# Editing a nanobody against a bacterial anti-sigma factor antagonist

Our target was a bacterial anti-sigma factor antagonist.

Target sequence: MAELNIKERQAGDVVILDMGGRITIGEGSVTLRTAIRRLLEEGKKRILLNLAGVGYIDSSGIGELVSSYTAIGKEGGQLKLLNLTQKLQDLLAITKLLTVFDVYESETEALNSYK

Starting nanobody, numbered sequentially along the chain: EVQLVESGGGVVQPGGSLRLSCAASGFTFRDIIDYWYRQAAGIERELIASHTNTGTADYVDSVKGRFTISRDNSENTMYLQMNSLRAEDTGLYYCAKLYFVRNPVNPDKLNFIDVWGQGTLVTVSS

Folding the sequences together gives this model.
Amino acid sequence: MAELNIKERQAGDVVILDMGGRITIGEGSVTLRTAIRRLLEEGKKRILLNLAGVGYIDSSGIGELVSSYTAIGKEGGQLKLLNLTQKLQDLLAITKLLTVFDVYESETEALNSYK
Amino acid sequence: EVQLVESGGGVVQPGGSLRLSCAASGFTFRDIIDYWYRQAAGIERELIASHTNTGTADYVDSVKGRFTISRDNSENTMYLQMNSLRAEDTGLYYCAKLYFVRNPVNPDKLNFIDVWGQGTLVTVSS
Repeated sequence: MAELNIKERQAGDVVILDMGGRITIGEGSVTLRTAIRRLLEEGKKRILLNLAGVGYIDSSGIGELVSSYTAIGKEGGQLKLLNLTQKLQDLLAITKLLTVFDVYESETEALNSYK
Repeated sequence: EVQLVESGGGVVQPGGSLRLSCAASGFTFRDIIDYWYRQAAGIERELIASHTNTGTADYVDSVKGRFTISRDNSENTMYLQMNSLRAEDTGLYYCAKLYFVRNPVNPDKLNFIDVWGQGTLVTVSS
């Protein structure tokens, strides 16, 4: 069974989620949803997902990314993506979502974009 | 705004089949994900199947191999084919859709919308 693990970091007022594993229907998608919900309840609104360790995402996982983006935006925040693998980048391009997200390959550039 | 209406629920014997329909009305710029959820009495609503607009479908283990999600774009309708039904499949089945439209104030931006149907009841009993 594939699992998603998330390690939280803070850089200024930006929360960075270092993610590894799979964002898939069931446990993986629920893990991401639970993490985002908790951060929003704590008033954290600037969230950066580090996806370097995410090897697979399915249709439920894509839906969870979009739902998280929307939920954070409704709270006046910003969800941004860091270090997409080529496979994930291709999947977002095919689903026409690549242009929706702010995507970075540099953590420093990503953090500066919240200013 | 899109509205979703489920149909096809009913009473069926164990081992039987049902085909649920989810008719969508309204305009989307682009559909992204179609969903089927189910909710048994006293339990949280569970996502059981999802399907991208590119045809990729994913299922939880409890229904994999028995249920098939599909879509007919000409009828703006999605389906859940449920085979080999079991008593534990009894519940209220909802369709949902994630889609986007262009922001009317800033057309370079997209708005994402989740919509839900009202549900259709499936009862599997002898």

Every structure and every effect on binding here was predicted by computer, not measured.

## 1. T52F

Let's begin in the binder's CDR2, where T52 rested against target S59. Replacing it with phenylalanine was predicted to strengthen binding greatly, and this mutant became the reference, the design to build on and compare against. F52 kept S59 and also reached target I62, L91 and T95. The ring probably covered a largely nonpolar patch that threonine was too short to reach.

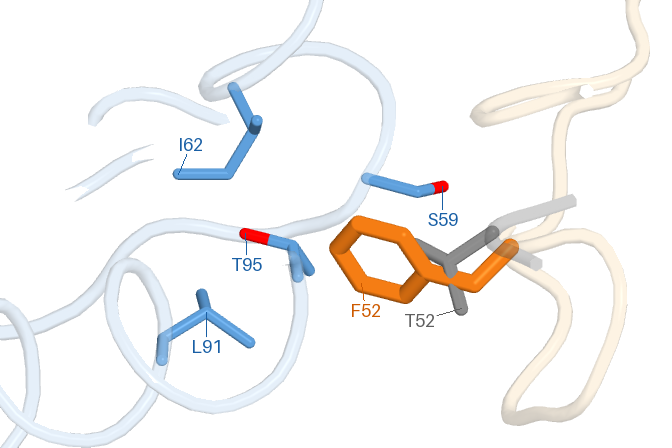
T52F beside target S59, I62, L91 and T95, with the old side chain gray, the new one orange and target residues blue. These views use one predicted model apiece and draw its polar contacts as dashes; the text counts only contacts that most of the models share.

## 2. Y59W+D114S

Binder Y59, in CDR2, grazed target I25, while D114, in CDR3, brushed target S67. Predicted binding was essentially unchanged, so the reference stayed. W59 still only grazed I25, S114 had no lasting contact, and binder S50 picked up target S60. Both edited positions seemed peripheral.

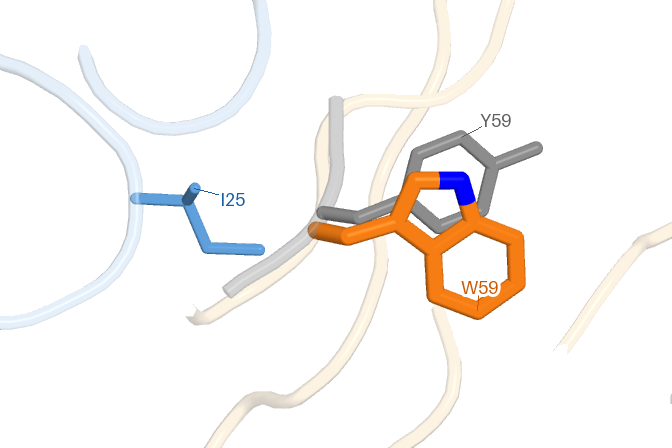
Y59W beside target I25.

## 3. I32V+L98Y

In CDR1, binder I32 lightly touched target L97; in CDR3, L98 sat against target V66. The pair was predicted to impair binding severely and was dropped. The mutant could not be placed on the target with confidence. Tyrosine may have been too bulky beside V66, though we cannot separate that from the shortening at position 32.

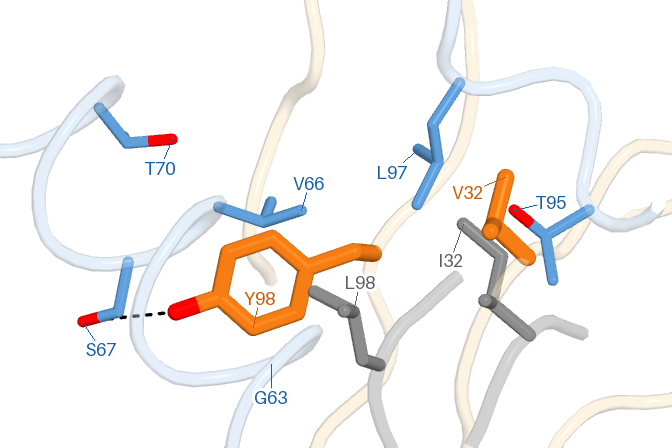
I32V+L98Y with target G63, V66, S67, T70, T95 and L97.

## 4. L110S

What about binder L110, a CDR3 residue that only skimmed target V100? With serine there, the nanobody was predicted to bind more tightly, and the edit joined the reference. S110 itself made no stable contact. Elsewhere, though, binder R30 gained a hydrogen bond to the backbone of target T95, and binder I33 and F100 settled against target S59 and V100, respectively. Perhaps the small polar residue let the loops seat differently.

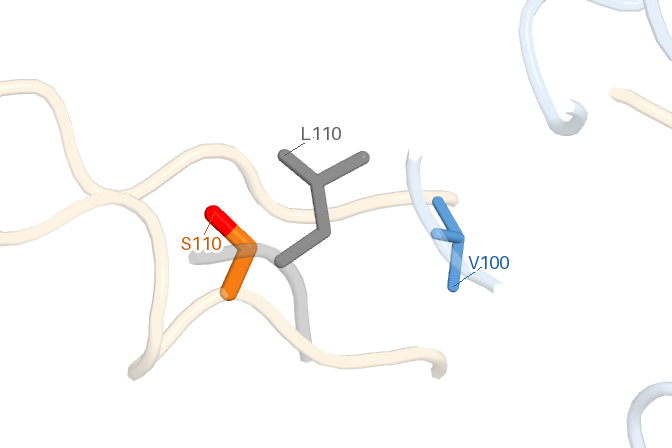
L110S beside target V100.

## 5. D58F+F112K

Here both chains have a D58. The binder's, in CDR2, touched target I25, lay against the like-charged target D58, and hydrogen-bonded to the side chain and backbone of target S59. Binder F112, in CDR3, contacted target V66, Y69, L97 and V100.

The mutant was predicted to bind far more weakly and was set aside. No reliable arrangement emerged. Any relief of charge repulsion was plausibly outweighed by lost hydrogen bonds, by a lysine on a hydrophobic surface, or by both.

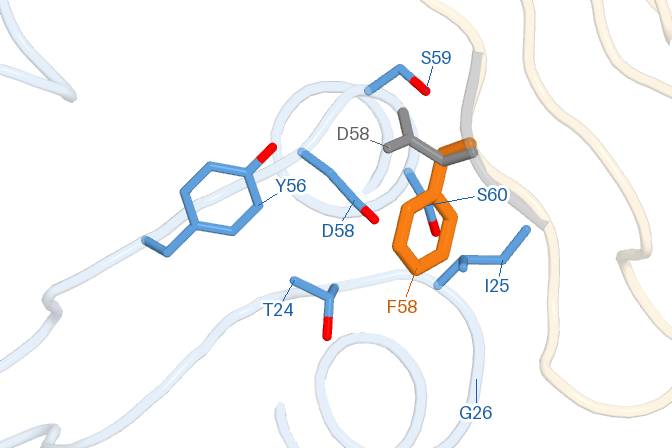
D58F laid onto the reference's pose, with target residues including I25, D58, S59 and S60.

## 6. I33M+L98D

Binder I33, in CDR1, nestled against target S59 and I62, and L98 against target V66. These edits were predicted to weaken binding, and neither was kept. M33 lost I62, while D98 only brushed target G63 and V66. Binder S50 gained target S60, but R30 lost its hydrogen bond and F52 its contact with target D58. Poorer hydrophobic packing at either edited site could account for the result.

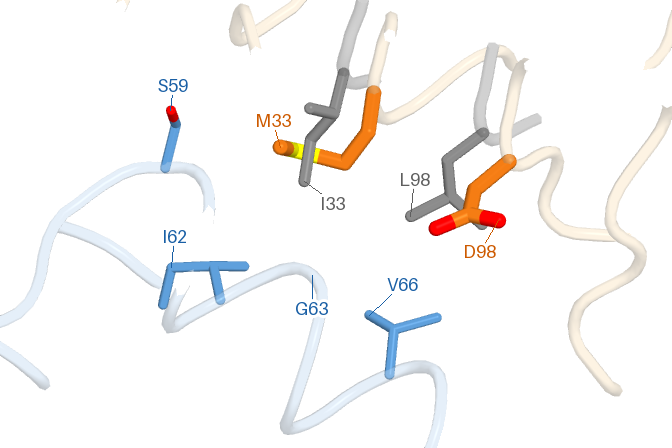
I33M+L98D with target S59, I62, G63 and V66.

## 7. R30Y+Y35K

Both of these edits fell in CDR1. Binder R30 hydrogen-bonded to the backbone of target T95 and leaned on target K96, while Y35 scarcely reached target G63. The prediction was weaker binding, so the reference held. Neither new residue stayed in contact with the target. Losing the arginine's interactions may have mattered, but so might the new charge at position 35.

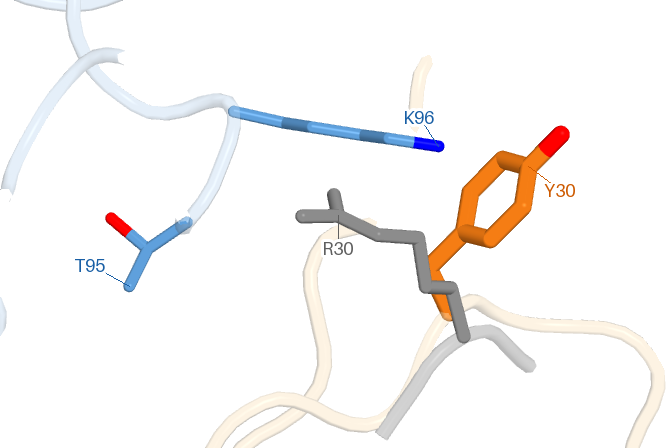
R30Y beside target T95 and K96.

## 8. R30T+L98F

This mutant changed binder R30, which engaged target T95 and K96, together with L98, which covered target V66. It was predicted to bind much more weakly and was discarded, with no trustworthy complex to inspect. Notice that tyrosine, aspartate and phenylalanine at position 98 had all appeared in losing mutants. That suggested a preference for leucine's size and shape, although each came with another edit.

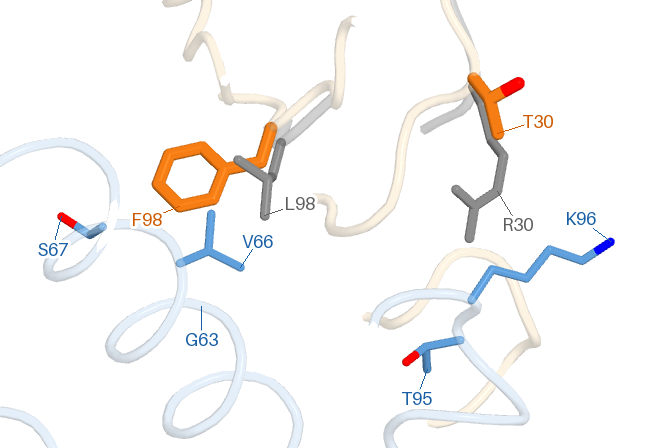
R30T+L98F with target G63, V66, S67, T95 and K96.

## 9. S50R

Binder S50, in CDR2, held target S59 through both backbone and side-chain hydrogen bonds. Arginine here was predicted to impair binding drastically, so serine stayed. The nanobody's placement became uncertain. Where two chains approach closely enough for backbone hydrogen bonding, a long charged side chain probably had nowhere to go.

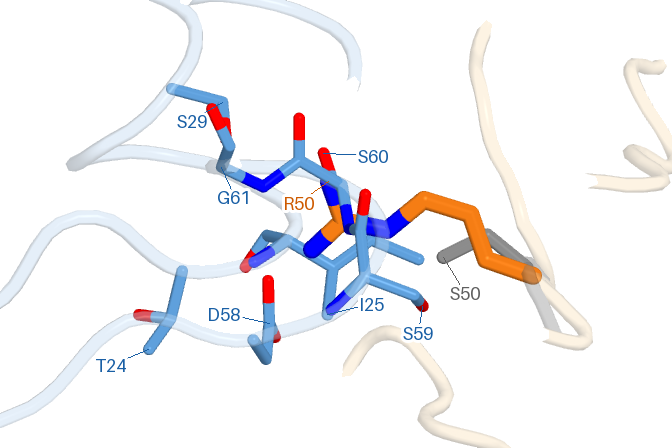
S50R laid onto the reference's pose, with target residues including I25, D58, S59 and S60.

## 10. F100L+F112V

Now consider two rings in CDR3: binder F100 lay on target V100, and F112 spanned target V66, Y69, L97 and V100. Exchanging both for smaller side chains was predicted to improve binding, giving us a new reference.

L100 now met target K96, and V112 kept only V66. Binder R30 lost its hydrogen bond to target T95, but binder I32 gained contact with that residue. In the framework, E44 formed a salt bridge with target R37, and L47 reached target S60. Less bulk in CDR3 may have let the rest of the nanobody settle closer, an effect we can assign only to the pair.

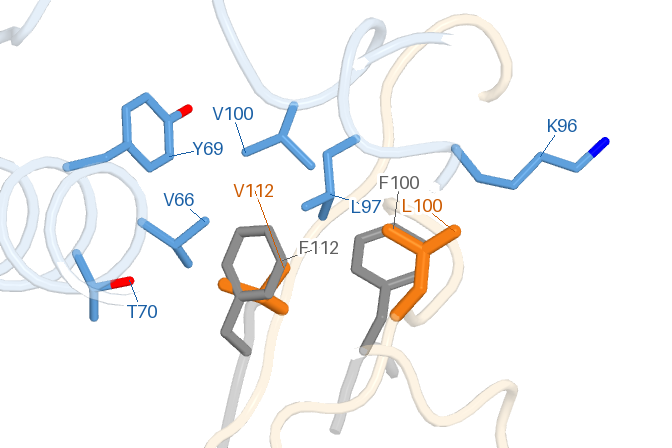
F100L+F112V with target V66, Y69, T70, K96, L97 and V100.

## 11. K109V

Binder K109, in CDR3, formed a salt bridge with target D102. The valine mutant was predicted to bind more weakly and was not carried forward. V109 made only glancing contact with target T99. A short, neutral side chain cannot pair with a carboxylate, so the missing salt bridge was the likely cause.

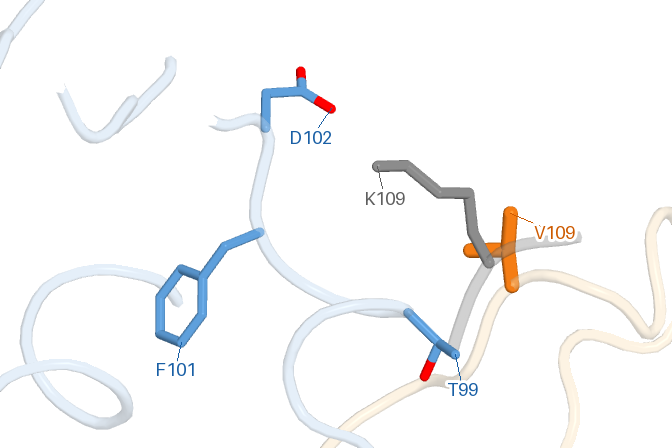
K109V with target T99, F101 and D102.

## 12. S50N+S110L

Binder S50 still hydrogen-bonded to target S59. In this reference, binder S110 also made hydrogen bonds with target T99, including one between backbones. Editing both serines was predicted to weaken binding sharply, and the reference stood. No dependable structure was obtained. Asparagine might have crowded S59, as arginine seemed to, and leucine undid an earlier favorable edit; either could have contributed.

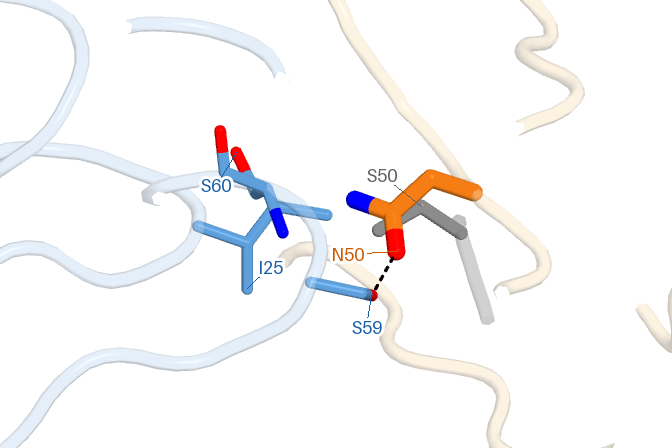
S50N with target I25, S59 and S60.

## 13. V112M

Binder V112 touched only target V66. What would a longer hydrophobic side chain do? Methionine was predicted to impair binding, so valine remained. Yet M112 reached target V66, Y69 and V100, and binder Y35 gained target G63. The contacts did not explain the loss, although it fitted the idea that extra bulk here hindered seating.

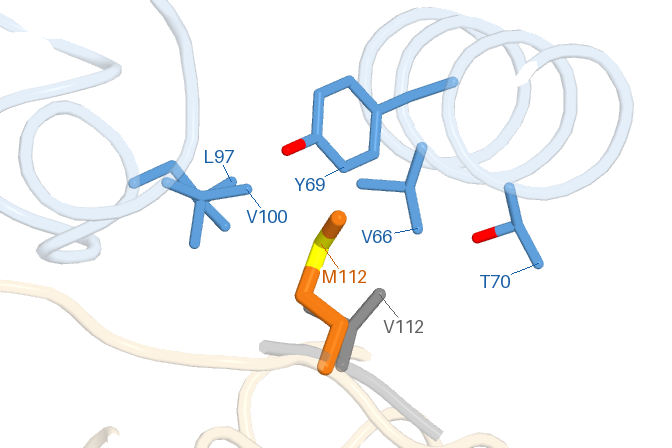
V112M with target V66, Y69, T70, L97 and V100.

## 14. I33N+Y59W

Binder I33 pressed against target S59 and I62, and Y59 sat at the fringe of target I25. Much weaker binding was predicted, and both edits were left behind. N33 hydrogen-bonded to the S59 backbone but lost I62. W59 remained marginal, and binder S50 added packing against target S59 and S60. Since Y59W had been tolerated in mutant 2, suspicion fell on lost hydrophobic contact at position 33, though I33N was never tested alone.

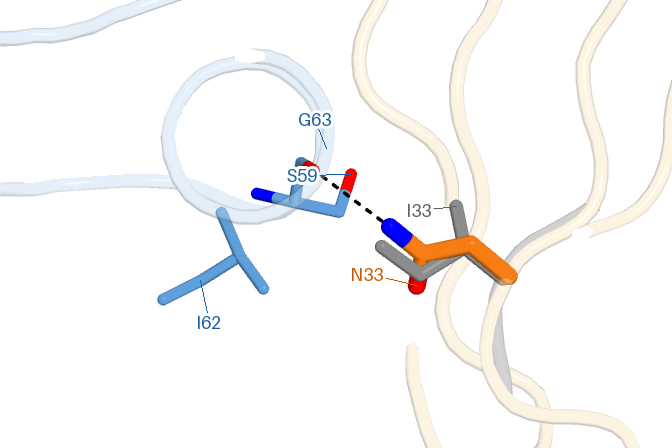
I33N with target S59, I62 and G63.

## 15. H51L

Binder H51, in CDR2, made only faint contact with target S59. Leucine was predicted to weaken binding greatly and was rejected. L51 touched S59 just as faintly, but its neighbor S50 lost the backbone hydrogen bond to that residue. Binder I32 also lost target T95, and R30 no longer held its charge near target K96. The histidine may have supported the shape of CDR2.

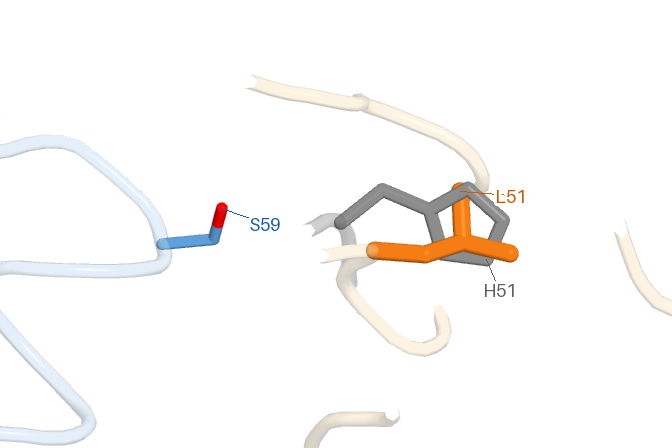
H51L beside target S59.

## 16. R30H

Binder R30 lay against target K96, bringing two positive charges together. Histidine left predicted binding about the same, and the reference kept its arginine. H30 hardly touched K96, so reduced repulsion may have offset reduced packing.

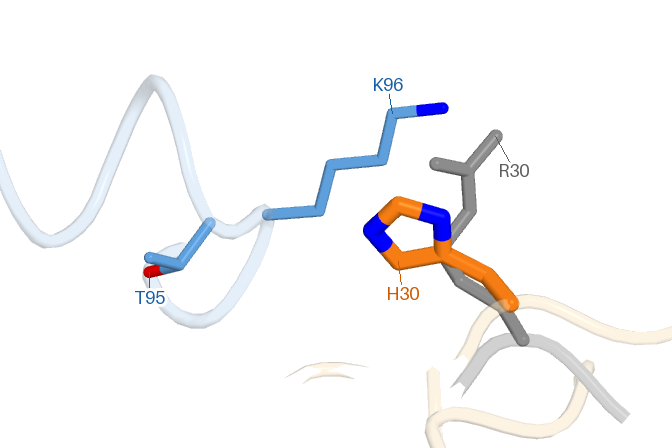
R30H beside target T95 and K96.

## What this target asks of a binder

The best design was mutant 10, carrying T52F+F100L+S110 in place of L110+F112V, and it was predicted to bind far more tightly than the start.

Its sequence: EVQLVESGGGVVQPGGSLRLSCAASGFTFRDIIDYWYRQAAGIERELIASHFNTGTADYVDSVKGRFTISRDNSENTMYLQMNSLRAEDTGLYYCAKLYLVRNPVNPDKSNVIDVWGQGTLVTVSS

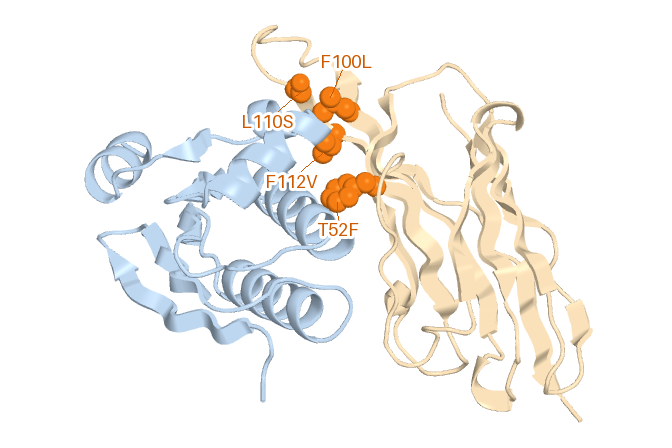
The whole final complex, with the target pale blue, the binder pale orange and side chains that differ from the start as orange spheres.

So what did the predictions favor? Around target S59, they favored short hydrogen-bonding side chains, binder S50 and D58, with H51 retained alongside. Next to these, they favored hydrophobic cover: an aromatic ring at binder 52 over target I62, L91 and T95, and isoleucine at binder 33 against I62. Framework L47 and V60 covered target I25, but were never varied.

In CDR3, the preferred combination was moderately sized aliphatic residues, L98 and V112 on target V66 and L100 on target K96, plus a small polar S110 beside target T99. Binder K109 supplied a positive partner for target D102, while the untested E44 paired with target R37.

The predictions argued against bulk at binder 50 and 112, replacing H51 with leucine, and removing the charge at 109. Less certainly, because the edits came in pairs, they disfavored a polar residue at 33 and aromatic or charged ones at 98. Throughout, they appeared to reward the fit of the whole interface over the reach of any one side chain.